# Minibinder substitutions against a peptidylprolyl isomerase

The target was a peptidylprolyl isomerase from Cafeteria roenbergensis, or possibly one domain of it.

Target sequence: MAAAASGAAGAAATPREGAAKPDASGSEPADEGVTMETLHPGDATSYPKDGMTVRVHYETMIEGENLKIDSSRDRKVPLEFRVGLGQVIPGLDVAMKRMSRGQRAKLTIPAAMAYGARGYPPIIPPGAALVMDVELISFA

Starting binder: NEELEEAKRQIQNFVHLLQINWQELQSGRLSGEEFEALHEKSAKEAQKYYSRYKELLAKEAAQ

Co-folded model of the target and the binder:
């Protein structure tokens, strides 16, 4: 879920250039403090770009808590959104461009790239970092 | 525990509704004022289930 913490609707997502596109096991920096650990490799050749529509399965937890606060898998419906348009939290937007088709990864997303200082209490505390298990199913 | 599972389900429902309403806000189909009103309503409901979840979890840990 994209947070309204920034309130800067019209700005294009501007992840920093130079981030590696890891698809190997182990944790790698993704962008802007987001880290990515590959759980299952993707094709390592096909990566979504800004404006493309992606379909993902994901599960979200607050870092340090053992409670799944959101899950497309429990709903049995993939999440579909356009990359880079602020339709989801910034951390997920930037991670999509670093994931290849079919890849499943564990993301750690700092609050600034998630729901920010505001949060959405009681479920999402102010300043909460997230852990997400994301699978990039397809994109066009 | 049925009651625990229901609380978990309602917690996820809150986050999912937040995502839906955020997307409606970004598309222009909701105003900021409408978004905040819907969120406040959803958050009040979620508080009930979150409190119950924490209570039930504490009871299990004490077993």
């Amino acid at each position: 879920m994209a947070a309204a913490a920034s309130g800067a609707a019209g700005a294009a997502a501007t992840p920093r250039e130079g981030a590696a596109k890891p698809d190997a096991s182990g944790s790698e920096p993704a962008d802007e403090g987001v880290t990515m650990e590959t759980l299952h490799p993707g094709d390592a050749t096909s990566y979504p770009k800004d404006g493309m529509t992606v379909r993902v399965h994901y599960e979200t937890m607050i870092e340090g808590e053992n409670l799944k606060i959101d899950s497309s898998r429990d709903r049995k419906v993939p999440l579909e959104f356009r990359v880079g348009l602020g339709q989801v939290i910034p951390g997920l937007d930037v991670a999509m461009k670093r994931m290849s088709r079919g890849q499943r990864a564990k993301l750690t997303i700092p609050a600034a790239m998630a729901y920010g200082a505001r949060g959405y209490p009681p479920i999402i505390p102010p300043g909460a970092a997230l852990v997400m298990d994301v699978e990039l199913i397809s994109f066009a | 525990n049925e009651e625990l599972e229901e609380a978990k389900r309602q917690i996820q429902n809150f986050v999912h509704l937040l995502q839906i309403n955020w997307q409606e806000l970004q598309s222009g189909r909701l105003s900021g004022e409408e978004f905040e009103a819907l969120h406040e309503k959803s958050a009040k409901e979620a508080q009930k289930y979150y409190s119950r979840y924490k209570e039930l979890l504490a009871k299990e840990a004490a077993q």

All structures and binding effects reported here were predicted computationally, not measured in a laboratory.

## 1. F14->L/A43->R

Binder F14 lay against target Y120 and I123, while A43 grazed P121 and P122. The variant was predicted to bind more tightly and became the template. In a shifted pose, L14 only brushed target Y120, but R43 rested against it. Arginine's long chain may cover that ring better, although neither substitution was tested alone.

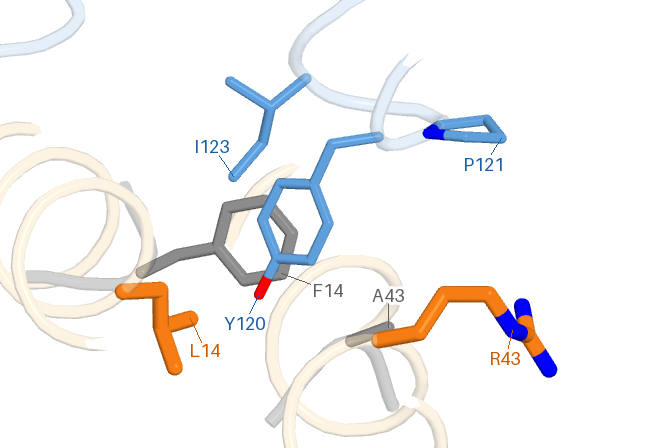
F14->L/A43->R near target Y120, P121 and I123, with old side chains gray, new ones orange and target residues blue. Each close-up shows one of several predicted models, with close polar atoms joined by dashes; the text follows the consensus of the predictions, so the two can differ.

## 2. L18->I/Y50->K

Binder L18 contacted target Y115 and Y120, and Y50 covered P122 and I123. Predicted binding was much weaker. I18 lost target Y115, while K50 kept its neighbors and hydrogen-bonded to their backbone. Isoleucine's earlier branching may fit poorly between the tyrosines.

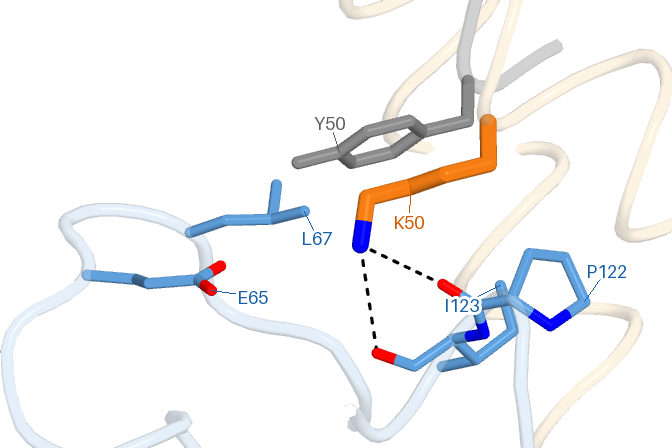
Y50->K with target L67, P122 and I123.

## 3. Q12->Y/E36->W

Binder Q12 touched target I69 and D70 and hydrogen-bonded to D74; E36 formed a salt bridge with R118. The pair was predicted to be strongly deleterious. Y12 retained the hydrogen bond and W36 leaned on target R118 and Y120, but the binder moved. The added bulk apparently did not offset the lost charge pairing.

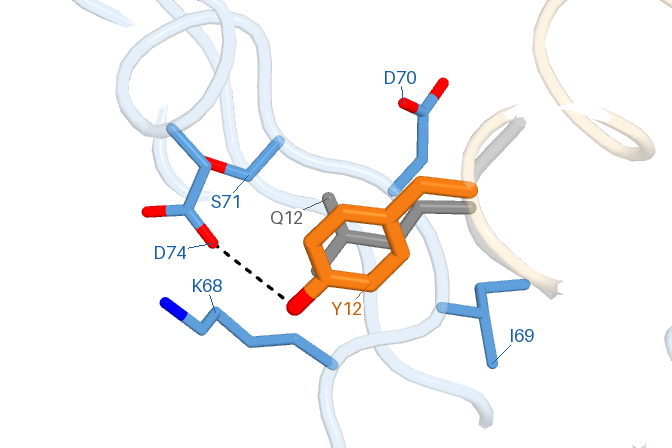
Q12->Y with target K68, I69, D70, S71 and D74.

## 4. Q19->F/W22->M

Binder Q19 hydrogen-bonded to the backbone of target Q87. W22 did likewise with G86 and touched M1, A3 and Q87. This variant was predicted to bind more weakly. The pose shifted, with F19 reaching target L79 and V88 and M22 turning to Y115 and Y120. Losing both backbone bonds and the broad indole ring may have outweighed these contacts.

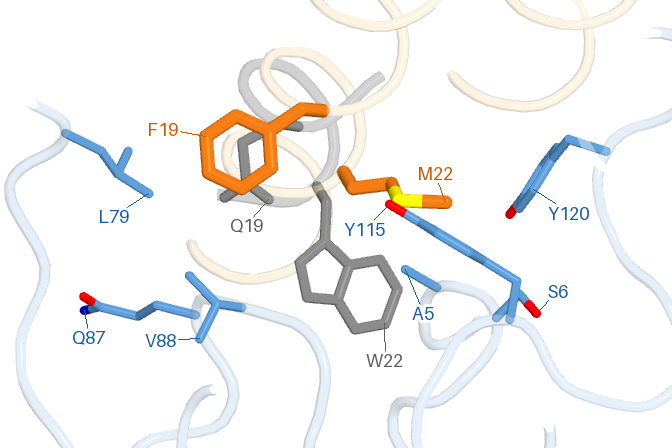
Q19->F/W22->M with target L79, Q87, V88, Y115 and Y120.

## 5. H16->G/Y50->H

Binder H16 lay against target R75 and hydrogen-bonded to it, and Y50 met P122 and I123. Binding was predicted to be far weaker. In an altered pose, G16 scarcely reached the target and H50 lost I123. Both side chains offered less surface, and glycine may also have destabilized the first helix.

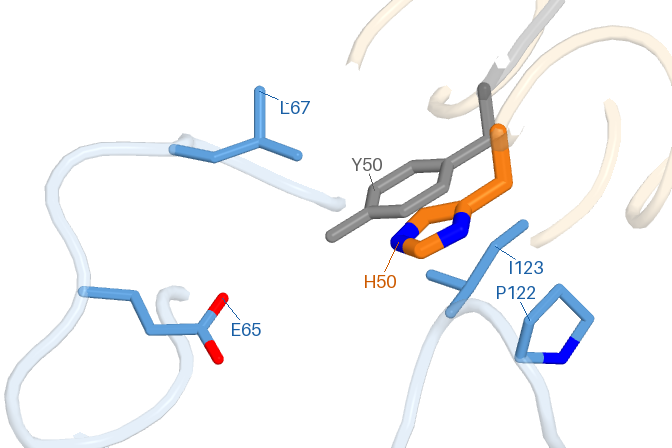
Y50->H with target L67, P122 and I123.

## 6. K8->R/R43->L

Binder K8 touched target L67, and R43 rested on Y120. The substitutions were predicted to be highly deleterious. R8 formed a salt bridge with target D74 but approached the positively charged K68, and binder I11 lost L67. L43 still met target Y120. Charge repulsion may have contributed, but the contacts did not clearly explain so large an effect.

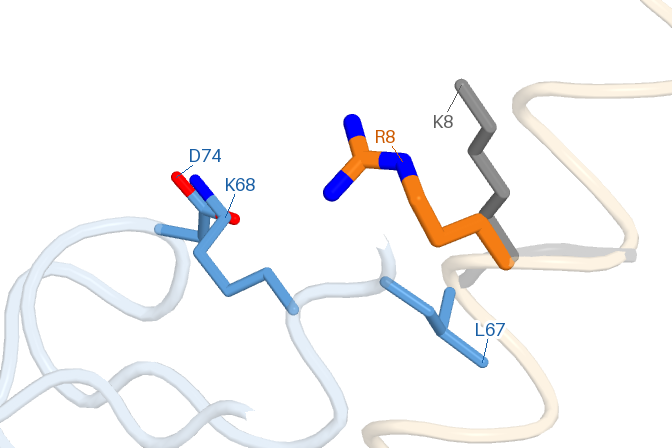
K8->R with target L67, K68 and D74.

## 7. Q47->L/Y50->M

Binder Q47 and Y50 both contacted target P122, with Y50 also reaching I123. The change was predicted to be neutral, and the template was retained. L47 and M50 preserved these contacts, suggesting that a long, flexible nonpolar chain could replace the ring at position 50, at least alongside L47.

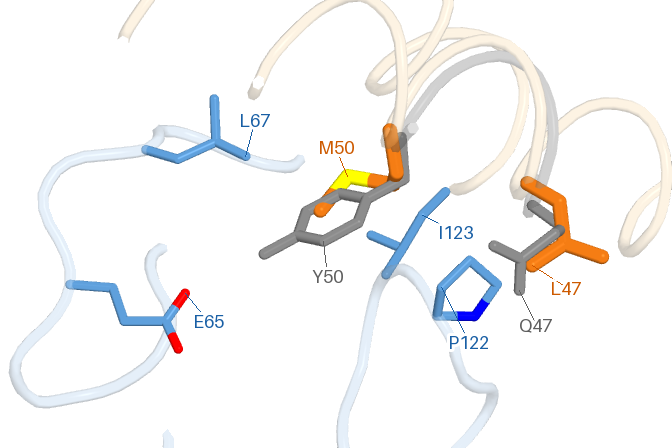
Q47->L/Y50->M with target P122 and I123.

## 8. Q19->F/H39->Y

Binder Q19 hydrogen-bonded to the target Q87 backbone, while H39 hydrogen-bonded to R118 and touched Y120. Predicted binding was stronger, and this variant became the template. F19 settled against target L79 and V88. Y39 kept the histidine's interactions, adding packing against R118 and a hydrogen bond to the G119 backbone.

Both rings probably improved the fit, though their contributions were not separated. The contrast with variant 4 suggested that F19 depended on its companions, binder W22 or Y39.

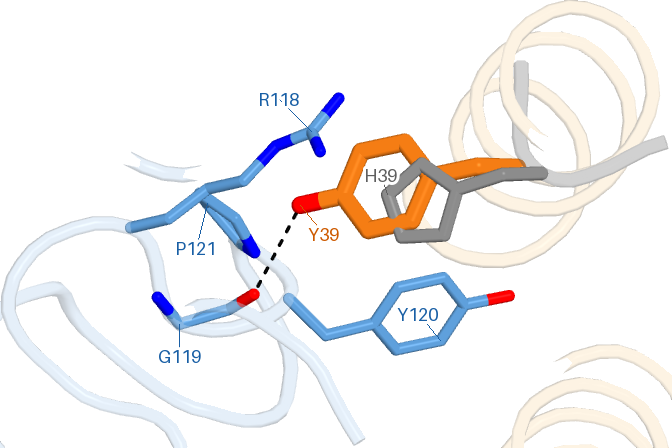
H39->Y with target R118, G119, Y120 and P121.

## 9. W22->Y/A46->N

Binder W22 spanned target M1, G86, Q87 and V88, and A46 sat against Y120 and I123. The variant was predicted to bind far more weakly. Y22 left the G86–V88 loop for target A8 and Y115, much as M22 had left it. N46 kept its neighbors, but its polar amide may have suited them poorly.

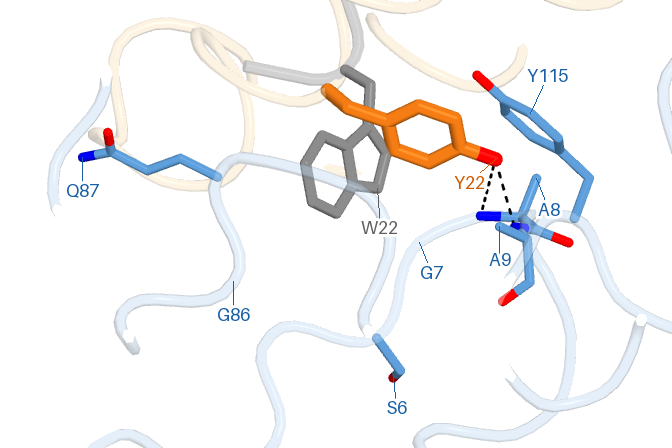
W22->Y with target A8, G86, Q87 and Y115.

## 10. L14->F/F19->Y

Binder L14 skimmed target Y120, and F19 contacted L79 and V88. These substitutions were predicted to be deleterious. The binder repositioned, with F14 touching target I123 and Y19 moving to A3 and A4. The hydrophobic site at L79 and V88 may not have accommodated the added hydroxyl.

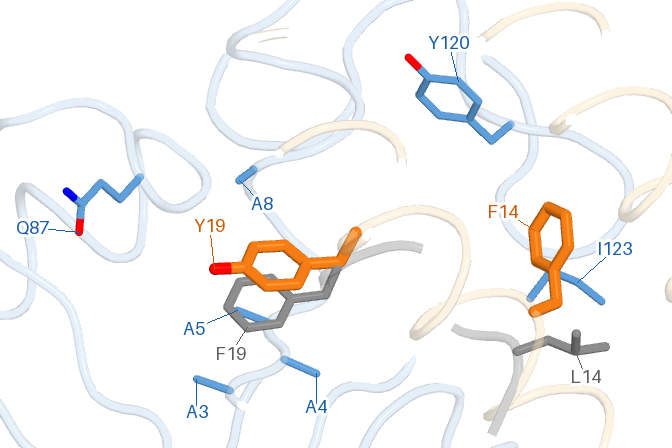
L14->F/F19->Y with target A3, A4, Y120 and I123.

## 11. H16->D/A46->D

Binder H16 lay beside target R75, and A46 against Y120 and I123. Predicted binding was much weaker, and the binder could not be placed reliably. Although D16 might have paired with target R75, burying a charge at position 46 was probably costly.

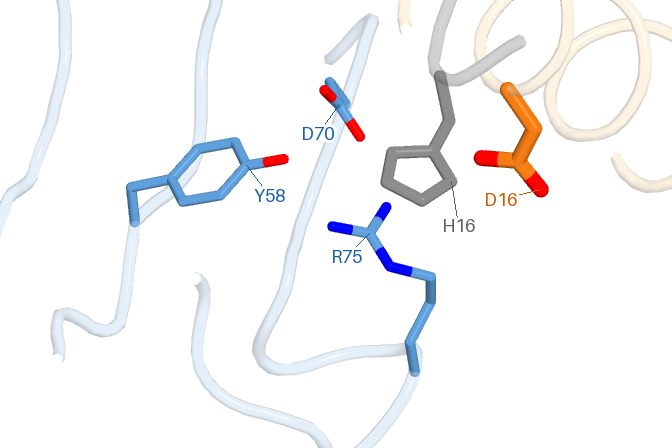
H16->D with target Y58, D70 and R75.

## 12. Y50->I/Y53->V

Binder Y50 covered target P122 and I123, while Y53 contacted L67. The pair was predicted to be strongly deleterious. In the shifted complex, I50 retained only target P122, V53 made no consistent contact, and binder I11 lost L67 and I123. The shorter, branched side chains probably lacked the necessary reach.

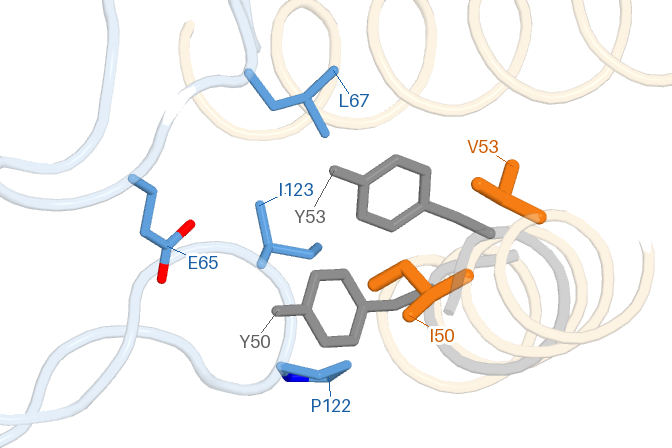
Y50->I/Y53->V with target L67, P122 and I123.

## 13. L18->Y/Y53->E

Binder L18 met target Y115 and Y120, and Y53 met L67. The variant was predicted to bind much more weakly. No dependable arrangement of the complex emerged. Y18 may have crowded the target tyrosines, and charged E53 was an unlikely partner for a leucine.

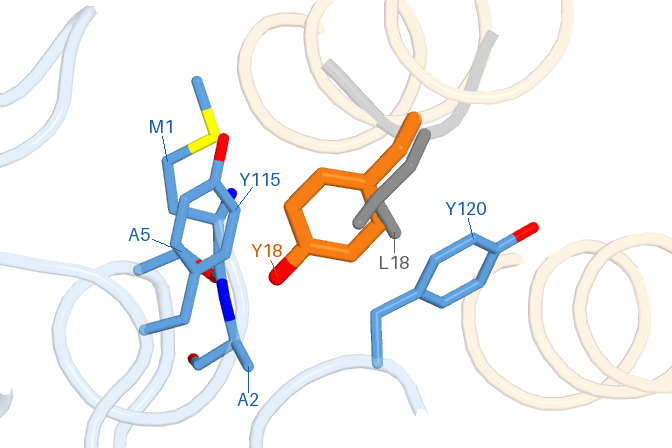
L18->Y, overlaid on the template's pose, with target Y115 and Y120.

## 14. F19->T/E36->R

Binder F19 rested on target L79 and V88, and E36 paired with R118. Weaker binding was predicted. T19 only grazed the target, and R36 had no stable partner. Threonine was probably too small for the hydrophobic site, while the charge reversal removed the salt bridge.

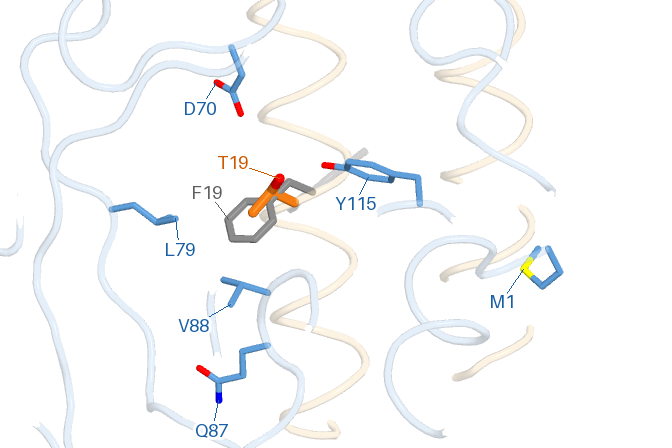
F19->T with target D70, L79, V88 and Y115.

## 15. I11->S/L18->I

Binder I11 bridged target L67 and I123, and L18 bridged Y115 and Y120. The change was predicted to be highly deleterious. The pose moved, S11 made only marginal contact with target I123, and I18 again lost Y115. Reduced hydrophobic packing along the first helix was the likely cause.

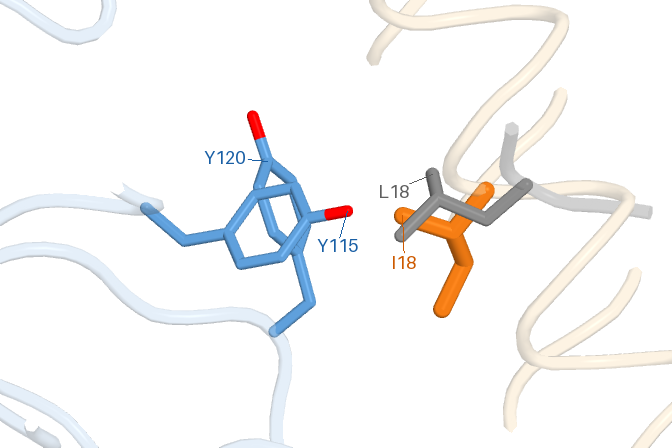
L18->I with target Y115 and Y120.

## 16. F19->W/Y53->A

Binder F19 contacted target L79 and V88, while Y53 lay against L67. Predicted binding was far weaker. W19 reached target Y58, V88, I89 and L92, but A53 lost steady contact and binder I11 separated from L67. Uncovering that leucine may have masked any benefit from the larger ring.

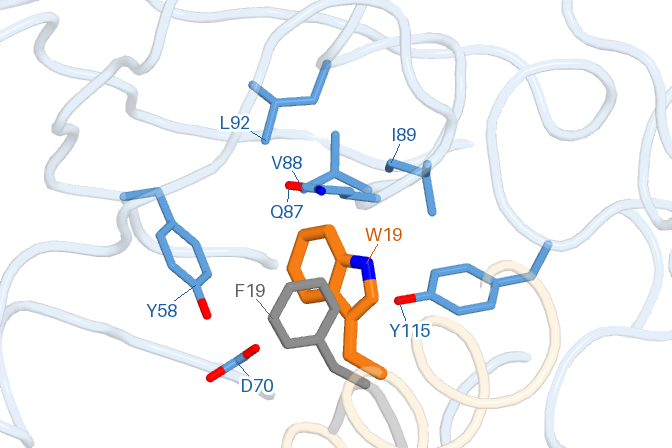
F19->W with target Y58, V88, I89 and L92.

## 17. L18->I/R43->L

Binder L18 touched target Y115 and Y120, and R43 lay along Y120 and P121. This variant was predicted to bind much more weakly, and its placement was uncertain. Each substitution had already accompanied a large predicted loss, suggesting that packing around target Y120 was sensitive to side-chain shape.

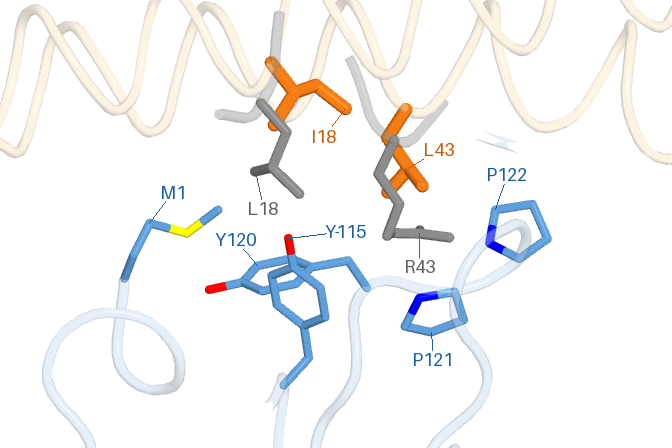
L18->I/R43->L with target Y115, Y120, P121 and P122.

## 18. I11->V/Y53->Q

Binder I11 and Y53 both contacted target L67, with I11 also touching I123. The substitutions were predicted to be strongly deleterious. V11 kept only target I123, and Q53 hardly reached L67. Poor coverage of L67 again offered a plausible explanation.

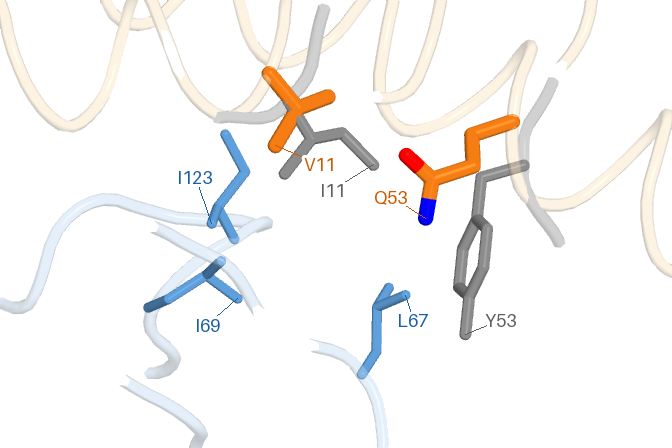
I11->V/Y53->Q with target L67, I69 and I123.

## Final design and target preferences

Variant 8 was the best design overall, carrying F14->L/Q19->F/H39->Y/A43->R. It was predicted to bind more tightly than the starting binder, with a confidently modelled interface.

Final binder: NEELEEAKRQIQNLVHLLFINWQELQSGRLSGEEFEALYEKSRKEAQKYYSRYKELLAKEAAQ

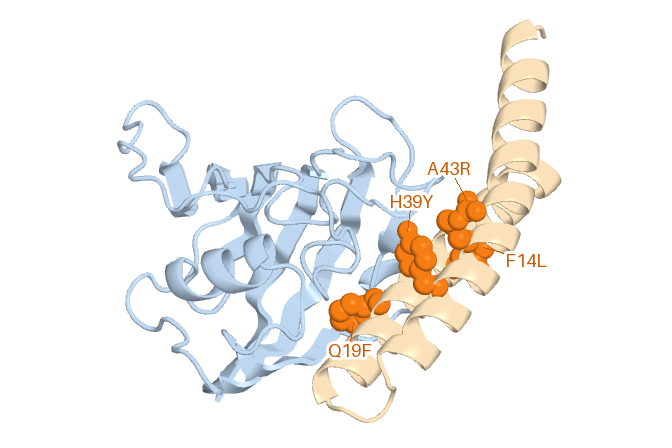
The final complex, with the target pale blue, the binder pale orange and side chains differing from the start as orange spheres.

Because substitutions came in pairs, single-position preferences remained inferences. The predictions favored broad hydrophobic coverage: binder I11 and Y53 on target L67, binder L18 between target Y115 and Y120, binder F19 on target L79 and V88, and binder W22 along the target G86–V88 loop.

The target R118–I123 loop was best matched by an acid at binder position 36, a hydrogen-bonding aromatic at 39, arginine at 43, a small nonpolar residue at 46, and tyrosine or possibly methionine at 50. Binder Q12 and H16 supplied polar partners for target D74 and R75.

The predictions disfavored smaller side chains at binder positions 11, 22 and 53, isoleucine or tyrosine at 18, hydroxyl-bearing residues at 19, leucine at 43, polar residues at 46, and loss of the salt bridge at 36.